# Tuning a minibinder against the exodeoxyribonuclease VII small subunit

The target is the exodeoxyribonuclease VII small subunit from Bacteroidales.

Target sequence: MTQRISYAEAIKRLEAIVNQIENSELEIDDLTKRIKEANELIQICTDKLTQVDQEVEKILIERKSIEE

Starting binder: PNYSAKDIASELRKIKRKEKRIKKGIKMLKLVMKGQDILSDYKTGKSDLTKEEVIKEIKEIMEDMKKYEDAYPKLFKDLQKLFKKSIKKLRNN

The predicted pose of the binder on its target:
């Protein structure tokens, strides 16, 4: 799984995997593969959100400085 | 990360909480920008609003910002103080 996937696509796929696990919809042969995919998606989503959170906070600080 | 099946749902919940914080930050930023534009337009003569109407608009923005206080509480407090200072400057002119 590459980090070229959008956040929207990554979170949608992660939600689907969680739903499948919670509803026992995965065959045993697929479970290990889906857990590995979920771990990759968690890292992707977390990295993207951390970057955006830092940018939002930076812009808010910059706006505070403009008004004094 | 090497999360077990039982922990994956918990990690999704953490991701969703961080997403919600970011959305609140964006909404607060939009309110701050609106207030700054109103003040700038008034100061530069581009506004049709009276001083009293500008103060009312800024107070409404400050009230609306309260919805997002929990996401960025220190910045919220600082930005509230800056808008209060702007209102005071308008009243003294």
């Amino acid at each position: 799984m590459t980090q070229r996937i959008s956040y929207a696509e990554a979170i949608k796929r992660l939600e689907a995997i969680v739903n499948q696990i919670e509803n026992s919809e995965l065959e045993i042969d697929d479970l290990t593969k889906r857990i590995k995919e979920a771990n990759e998606l968690i890292q992707i989503c977390t990295d993207k959100l951390t970057q955006v959170d830092q940018e939002v906070e930076k812009i808010l600080i910059e706006r505070k400085s403009i008004e004094e | 990360p090497n999360y077990s099946a039982k922990d994956i749902a918990s990690e999704l919940r953490k991701i969703k909480r961080k997403e919600k914080r970011i959305k609140k930050g964006i909404k607060m930023l939009k309110l701050v920008m609106k207030g700054q534009d109103i003040l700038s337009d008034y100061k530069t003569g581009k506004s049709d609003l009276t001083k009293e109407e500008v103060i009312k608009e800024i107070k409404e923005i400050m009230e609306d910002m309260k919805k997002y206080e929990d996401a960025y509480p220190k910045l919220f407090k600082d930005l509230q103080k800056l808008f209060k200072k702007s209102i005071k400057k308008l009243r003294n002119n």

Every structure and change in binding described here is computed, not measured.

## Along the binder's first helix

The first trial, A5L with A9F, yields a binder predicted to be equivalent to the starting design. Position 5 trades target Ile35 for Ile21, and Phe9 settles against target Val18, Ile21 and Glu22. The binder's Asn2 loses its backbone hydrogen bond to target Asn39, so gains and losses may cancel.

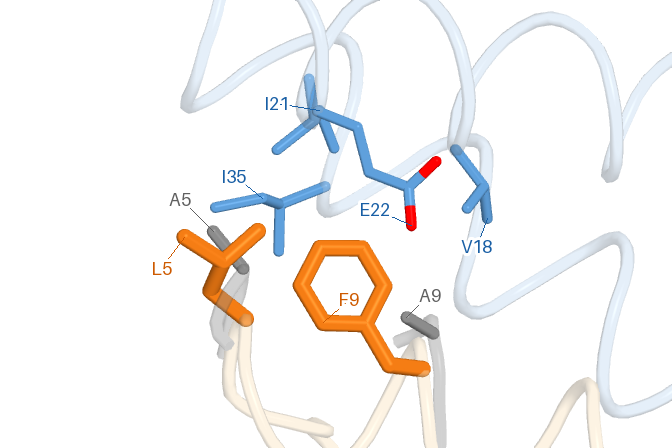
A5L and A9F near target Val18, Ile21, Glu22 and Ile35, with old side chains in gray, new ones in orange and target residues in blue. In every panel, a dashed line is a polar contact in that particular model; the text counts only contacts that most of the models share.

The predicted outcome of K18R is no real change. Arginine keeps the positive charge, the hydrogen bond to target Thr50 and the contact with Leu49, though it lets go of Asp53. The lysine stays.

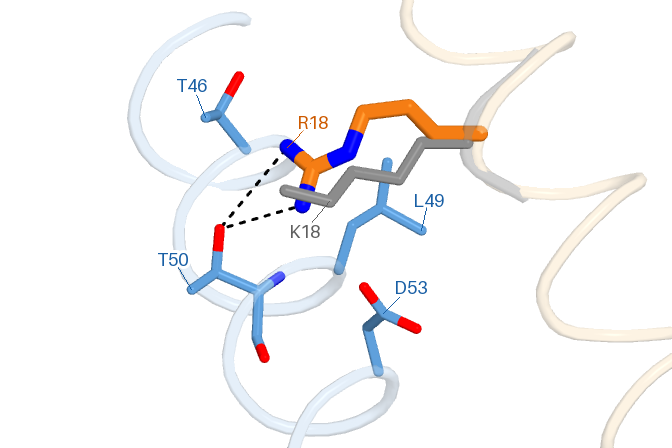
K18R beside target Leu49, Thr50 and Asp53.

With L12I and L82Q together, modelled engagement fades. Ile12 keeps target Leu14 and Glu15 but misses Ile11 and Val18. On helix 3, Gln82 hydrogen-bonds to the backbone of target Lys64 while giving up Glu67 and Glu68. Either mutation could be responsible.

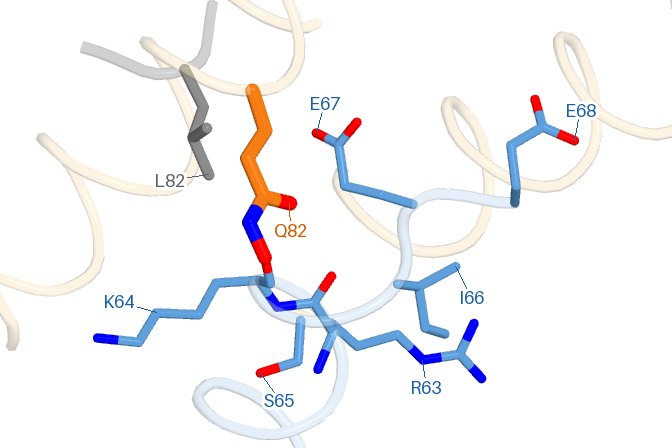
L82Q near target Lys64, Glu67 and Glu68.

E19L with Q36H is expected to come out far behind the current lead, still the starting design. The binder's Glu19 normally hydrogen-bonds to target Tyr7, and its Gln36 to target Arg63. The variant has no reliable bound structure, so lost polar anchoring is only a plausible explanation.

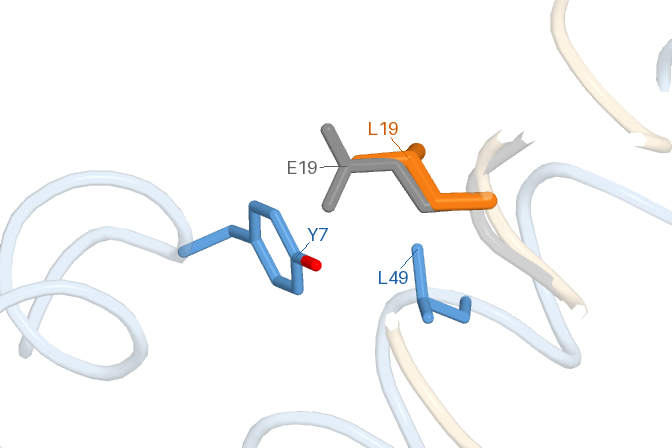
E19L, laid onto the earlier design's pose, with target Tyr7 and Leu49.

## Helix 3 and the anchors on helix 1

In this model, L79F appears to leave the binder better at binding the target. Leu79 on helix 3 rests only on target Lys64, whereas phenylalanine also reaches Leu60 and Arg63. Lysine and arginine have long hydrocarbon stems, which together with the leucine probably make a good bed for a flat ring. This variant becomes the current lead.

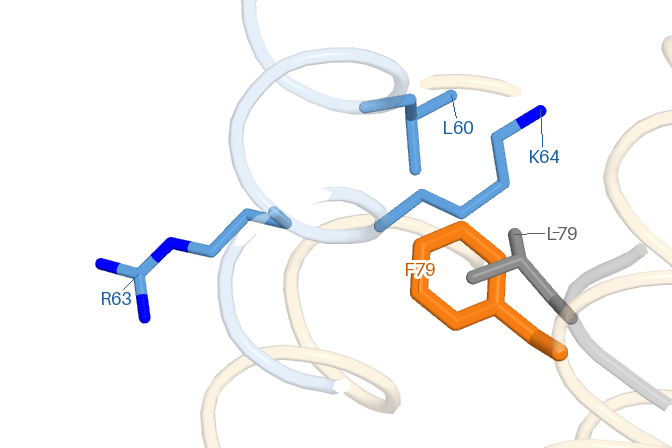
L79F against target Leu60, Arg63 and Lys64.

V32N plus F79W yields a much looser predicted binder. Tryptophan holds target Leu60 but loses Arg63 and Lys64, while position 32 only grazes the target before and after. The binder's Gln36 also loses its hydrogen bond to the backbone of target Arg63. The larger ring may fit poorly, although the asparagine could contribute.

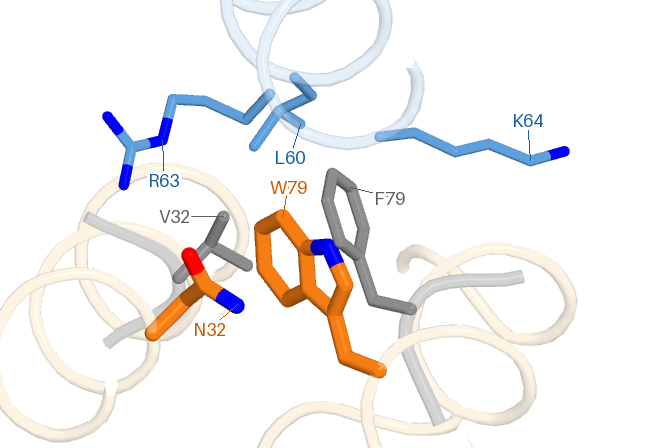
F79W and V32N near target Leu60, Arg63 and Lys64.

The computed outcome of K16H with E19I is a large loss. The pair replaces the lysine that forms a salt bridge with target Glu15 and the glutamate that hydrogen-bonds to target Tyr7. No dependable pose emerges, so there are no new contacts to interpret.

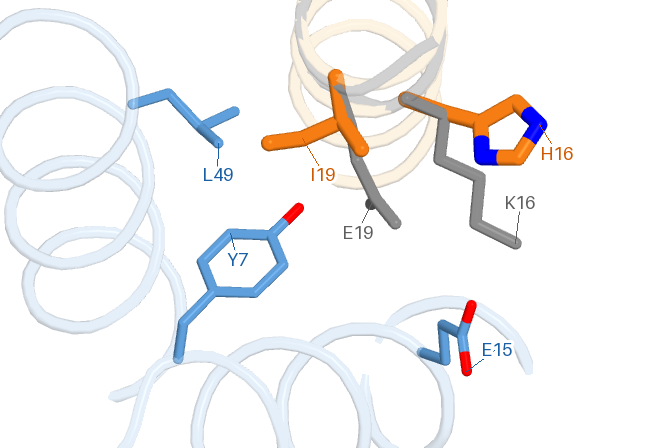
K16H and E19I, laid onto the earlier design's pose, with target Tyr7, Glu15 and Leu49.

With Y3R and F79A, predicted engagement falls sharply. The mutations remove the aromatic rings that cover target Asn39 and Ile42 at one end of the interface and Leu60, Arg63 and Lys64 at the other. Lost packing is a reasonable guess, but the model cannot place this variant with confidence.

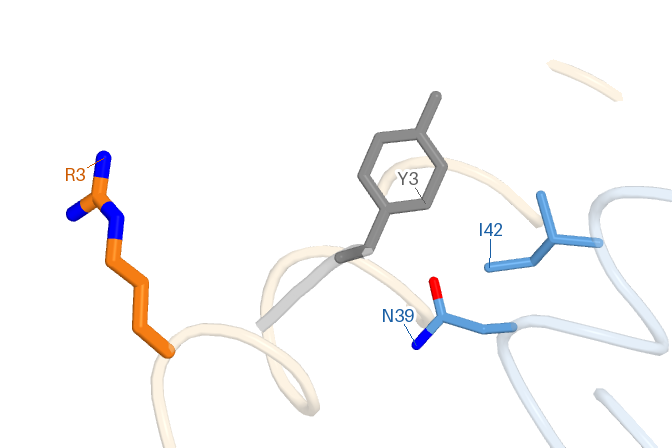
Y3R, laid onto the earlier design's pose, with target Asn39 and Ile42.

## The two ends of the interface

A5P is expected to come out level with the current lead and is not kept. Proline touches target Ile35 just as alanine does. Position 5 lies at the start of helix 1, where proline is usually easy to accommodate.

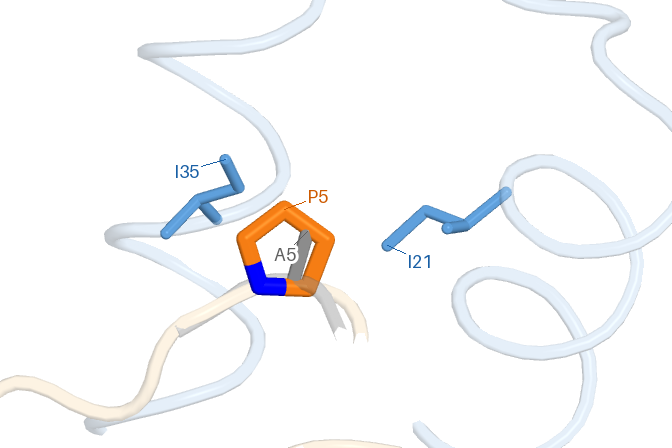
A5P near target Ile21 and Ile35.

In this model, L12I alone appears to leave the binder worse at binding. Position 12 again loses target Ile11 and Val18, and the binder's Asn2 and Tyr3 lose their backbone hydrogen bonds to target Asn39. Isoleucine branches closer to the backbone than leucine, which may spoil the fit and shift the neighboring N-terminus.

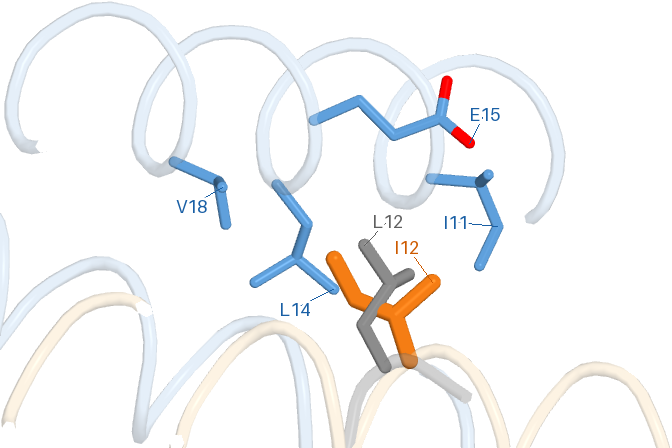
L12I among target Ile11, Leu14, Glu15 and Val18.

N2G with F79R yields a far weaker predicted binder. Gly2 no longer makes the backbone hydrogen bond to target Asn39. Arg79 keeps target Lys64 and forms a salt bridge with Glu67, but abandons Leu60 and Arg63. The new charge pair apparently cannot offset the combined losses.

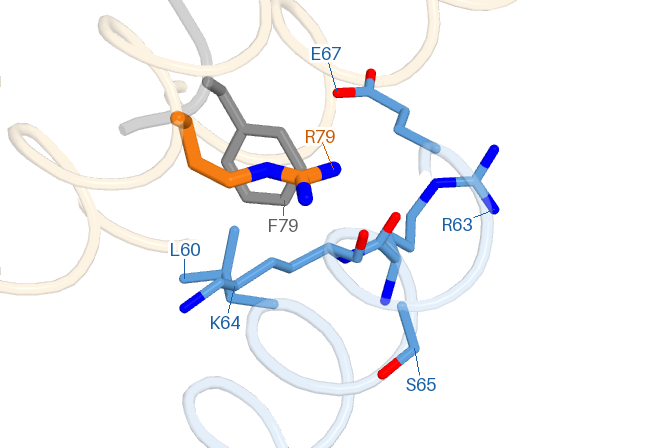
F79R near target Leu60, Arg63, Lys64 and Glu67.

The predicted outcome of P1A is essentially no change, and the proline stays. Alanine only brushes target Gln43, where proline sits against it, and the binder's Asn2 loses its hydrogen bond to target Asn39. The tip of the binder seems to contribute little.

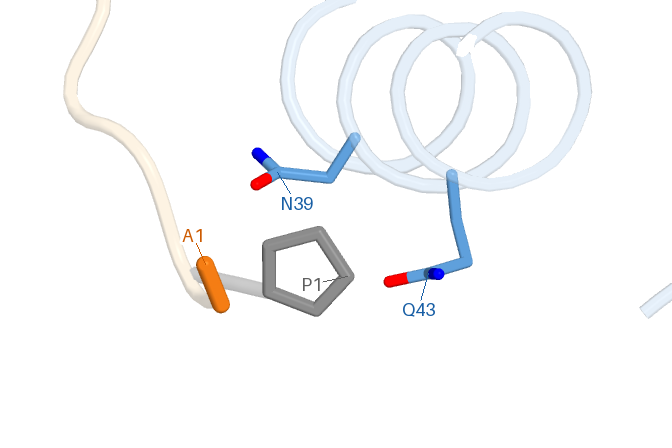
P1A near target Asn39 and Gln43.

The L82F variant's modelled engagement weakens. Leucine lies against target Lys64 and Glu67, but phenylalanine retains only Glu67. The rigid ring may be unable to nestle along the lysine as leucine does.

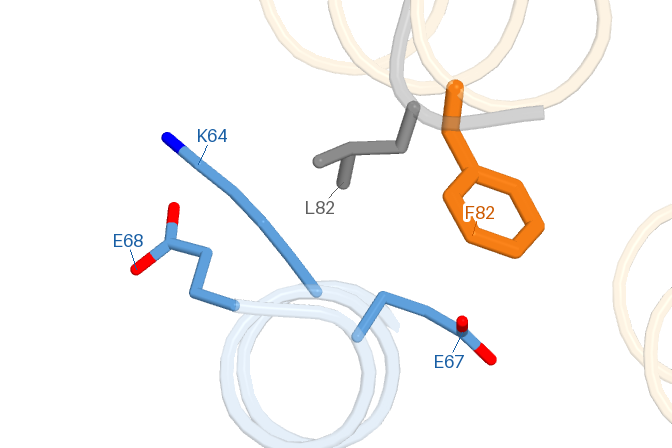
L82F near target Lys64, Glu67 and Glu68.

A5F is expected to tie with the current lead, so it is not carried forward. The ring adds target Ile21 and Leu31 to the existing Ile35 contact, while the binder's Asn2 loses its hydrogen bond to target Asn39. Once more, extra hydrophobic contact here brings no net gain.

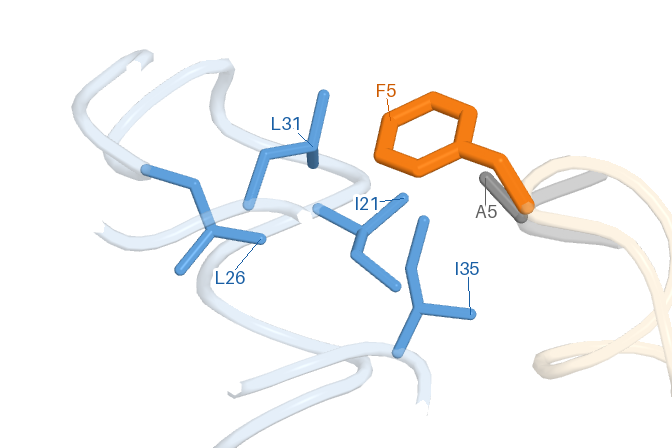
A5F among target Ile21, Leu31 and Ile35.

## Hydrophobic patches and their polar edges

In this model, L29R appears to weaken binding. Arginine on helix 1 still contacts target Ile59 and Leu60, as leucine does, though the binder's Leu82 slips off target Glu67. The contacts explain little, but a charge beside two hydrophobic side chains may be costly.

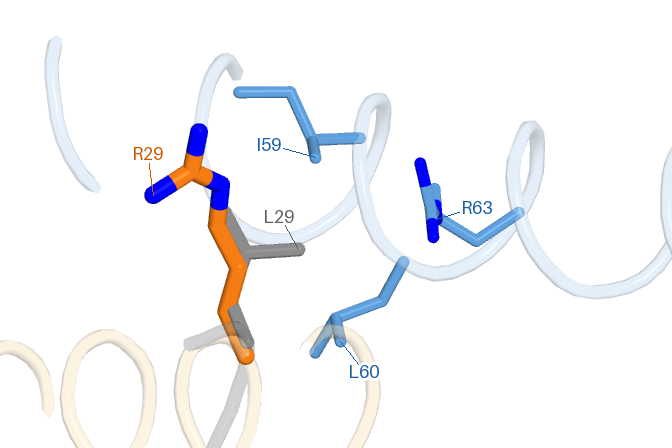
L29R near target Ile59, Leu60 and Arg63.

L29D with D78W also yields a looser predicted binder. Asp29 gains a salt bridge with target Arg63 but loses Ile59. Trp78 still leans on target Lys64, without the salt bridge that aspartate provides. Either the lost hydrophobic contact or the lost charge pair could matter.

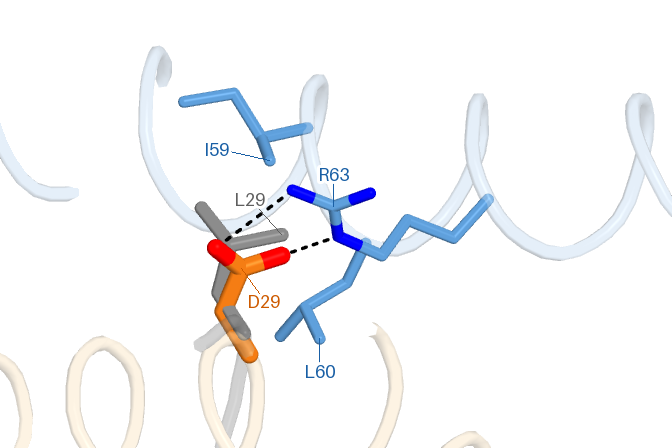
L29D near target Ile59, Leu60 and Arg63.

The computed outcome of I8F with E19K is a steep loss. Phe8 adds target Ile21 and Asn39 to its neighbors, but the binder's Asn2 and Tyr3 lose their hydrogen bonds to that asparagine. Lys19 still contacts target Tyr7 and Leu49, without the hydrogen bond to Tyr7. Every Glu19 replacement so far fares badly, although always alongside another mutation.

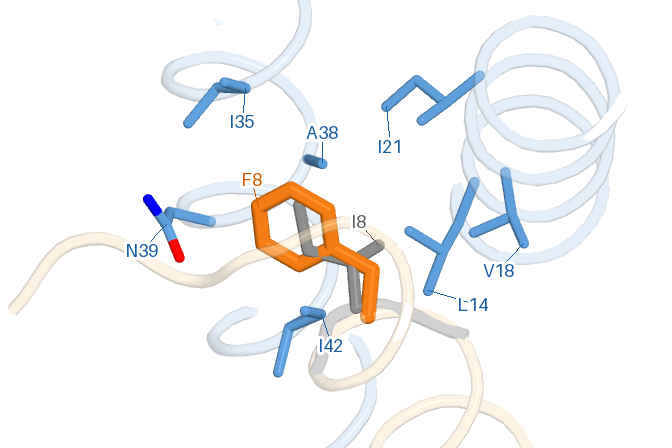
I8F among target Ile21, Ile35, Ala38, Asn39 and Ile42.

The L75A variant's predicted engagement holds steady. Alanine on helix 3 keeps target Leu60 and gives up Ile61, which suggests that the latter contact is dispensable. The current lead keeps its leucine.

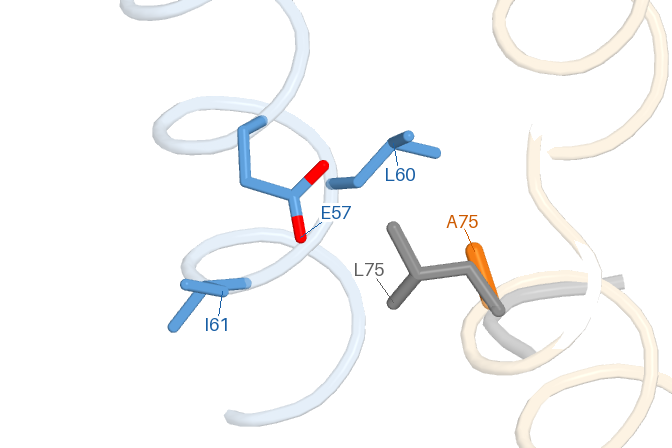
L75A near target Glu57, Leu60 and Ile61.

Y3F with I22V is expected to come out ahead of the current lead. Phe3 preserves the backbone hydrogen bond to target Asn39 and the packing against Asn39 and Ile42, so the tyrosine hydroxyl seems unnecessary. Val22 keeps target Leu49 and Asp53 and adds Val52, while the binder's Leu29 picks up target Val56. The smaller side chain may let the helix seat better, but neither mutation is tried alone. Both are kept.

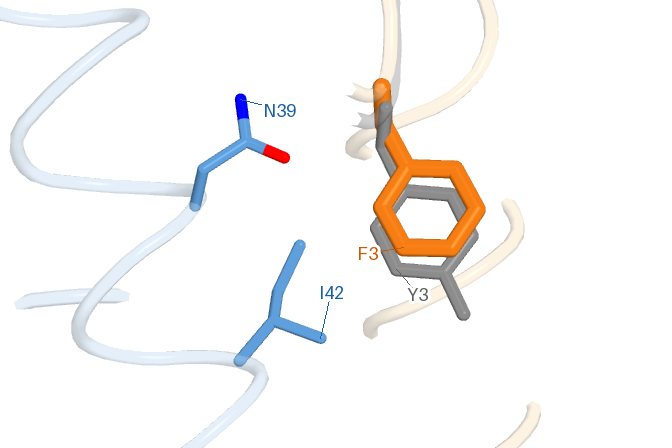
Y3F beside target Asn39 and Ile42.

## The interface as a whole

The best design carries Y3F, I22V and L79F. It is predicted to bind far better than the starting design, with a confidently modelled interface.

Final binder: PNFSAKDIASELRKIKRKEKRVKKGIKMLKLVMKGQDILSDYKTGKSDLTKEEVIKEIKEIMEDMKKYEDAYPKLFKDFQKLFKKSIKKLRNN

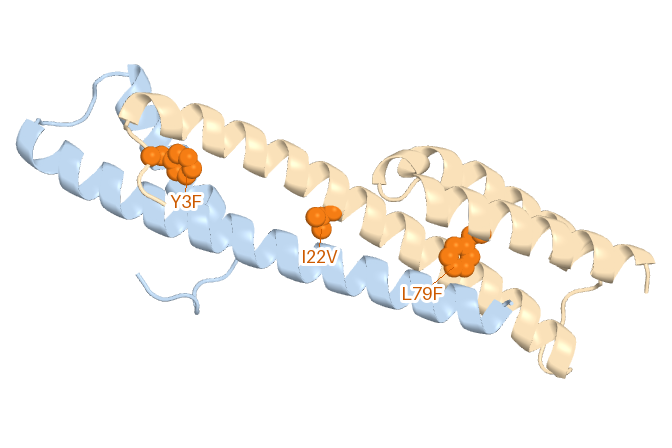
The final complex, with the target in pale blue, the binder in pale orange and the side chains that differ from the start as orange spheres.

The predictions favor a long hydrophobic strip with well-fitted side chains. The clearest preferences, each seen with a single mutation, are at four binder positions. Phenylalanine beats leucine at 79, spanning target Leu60, Arg63 and Lys64. Leucine beats isoleucine at 12, by target Leu14 and Val18, arginine at 29, by target Ile59 and Leu60, and phenylalanine at 82, by target Lys64. The binder's Phe3 over target Ile42 and Val22 by target Leu49 and Val52 are favored as a pair.

The predictions also favor keeping the binder's polar anchors, though this evidence comes from paired mutations: Glu19 with target Tyr7, Lys16 with target Glu15, Gln36 with target Arg63, and Asp78 with target Lys64. Binder positions 1, 5, 18 and 75 tolerate the changes tried.

The main things to avoid are charges at binder positions 29 and 79, even when they form a salt bridge, and the loss of Glu19. Bulk alone is no help in these predictions: it gains nothing at position 5, and the variants with Phe8 or Trp79 fall far behind.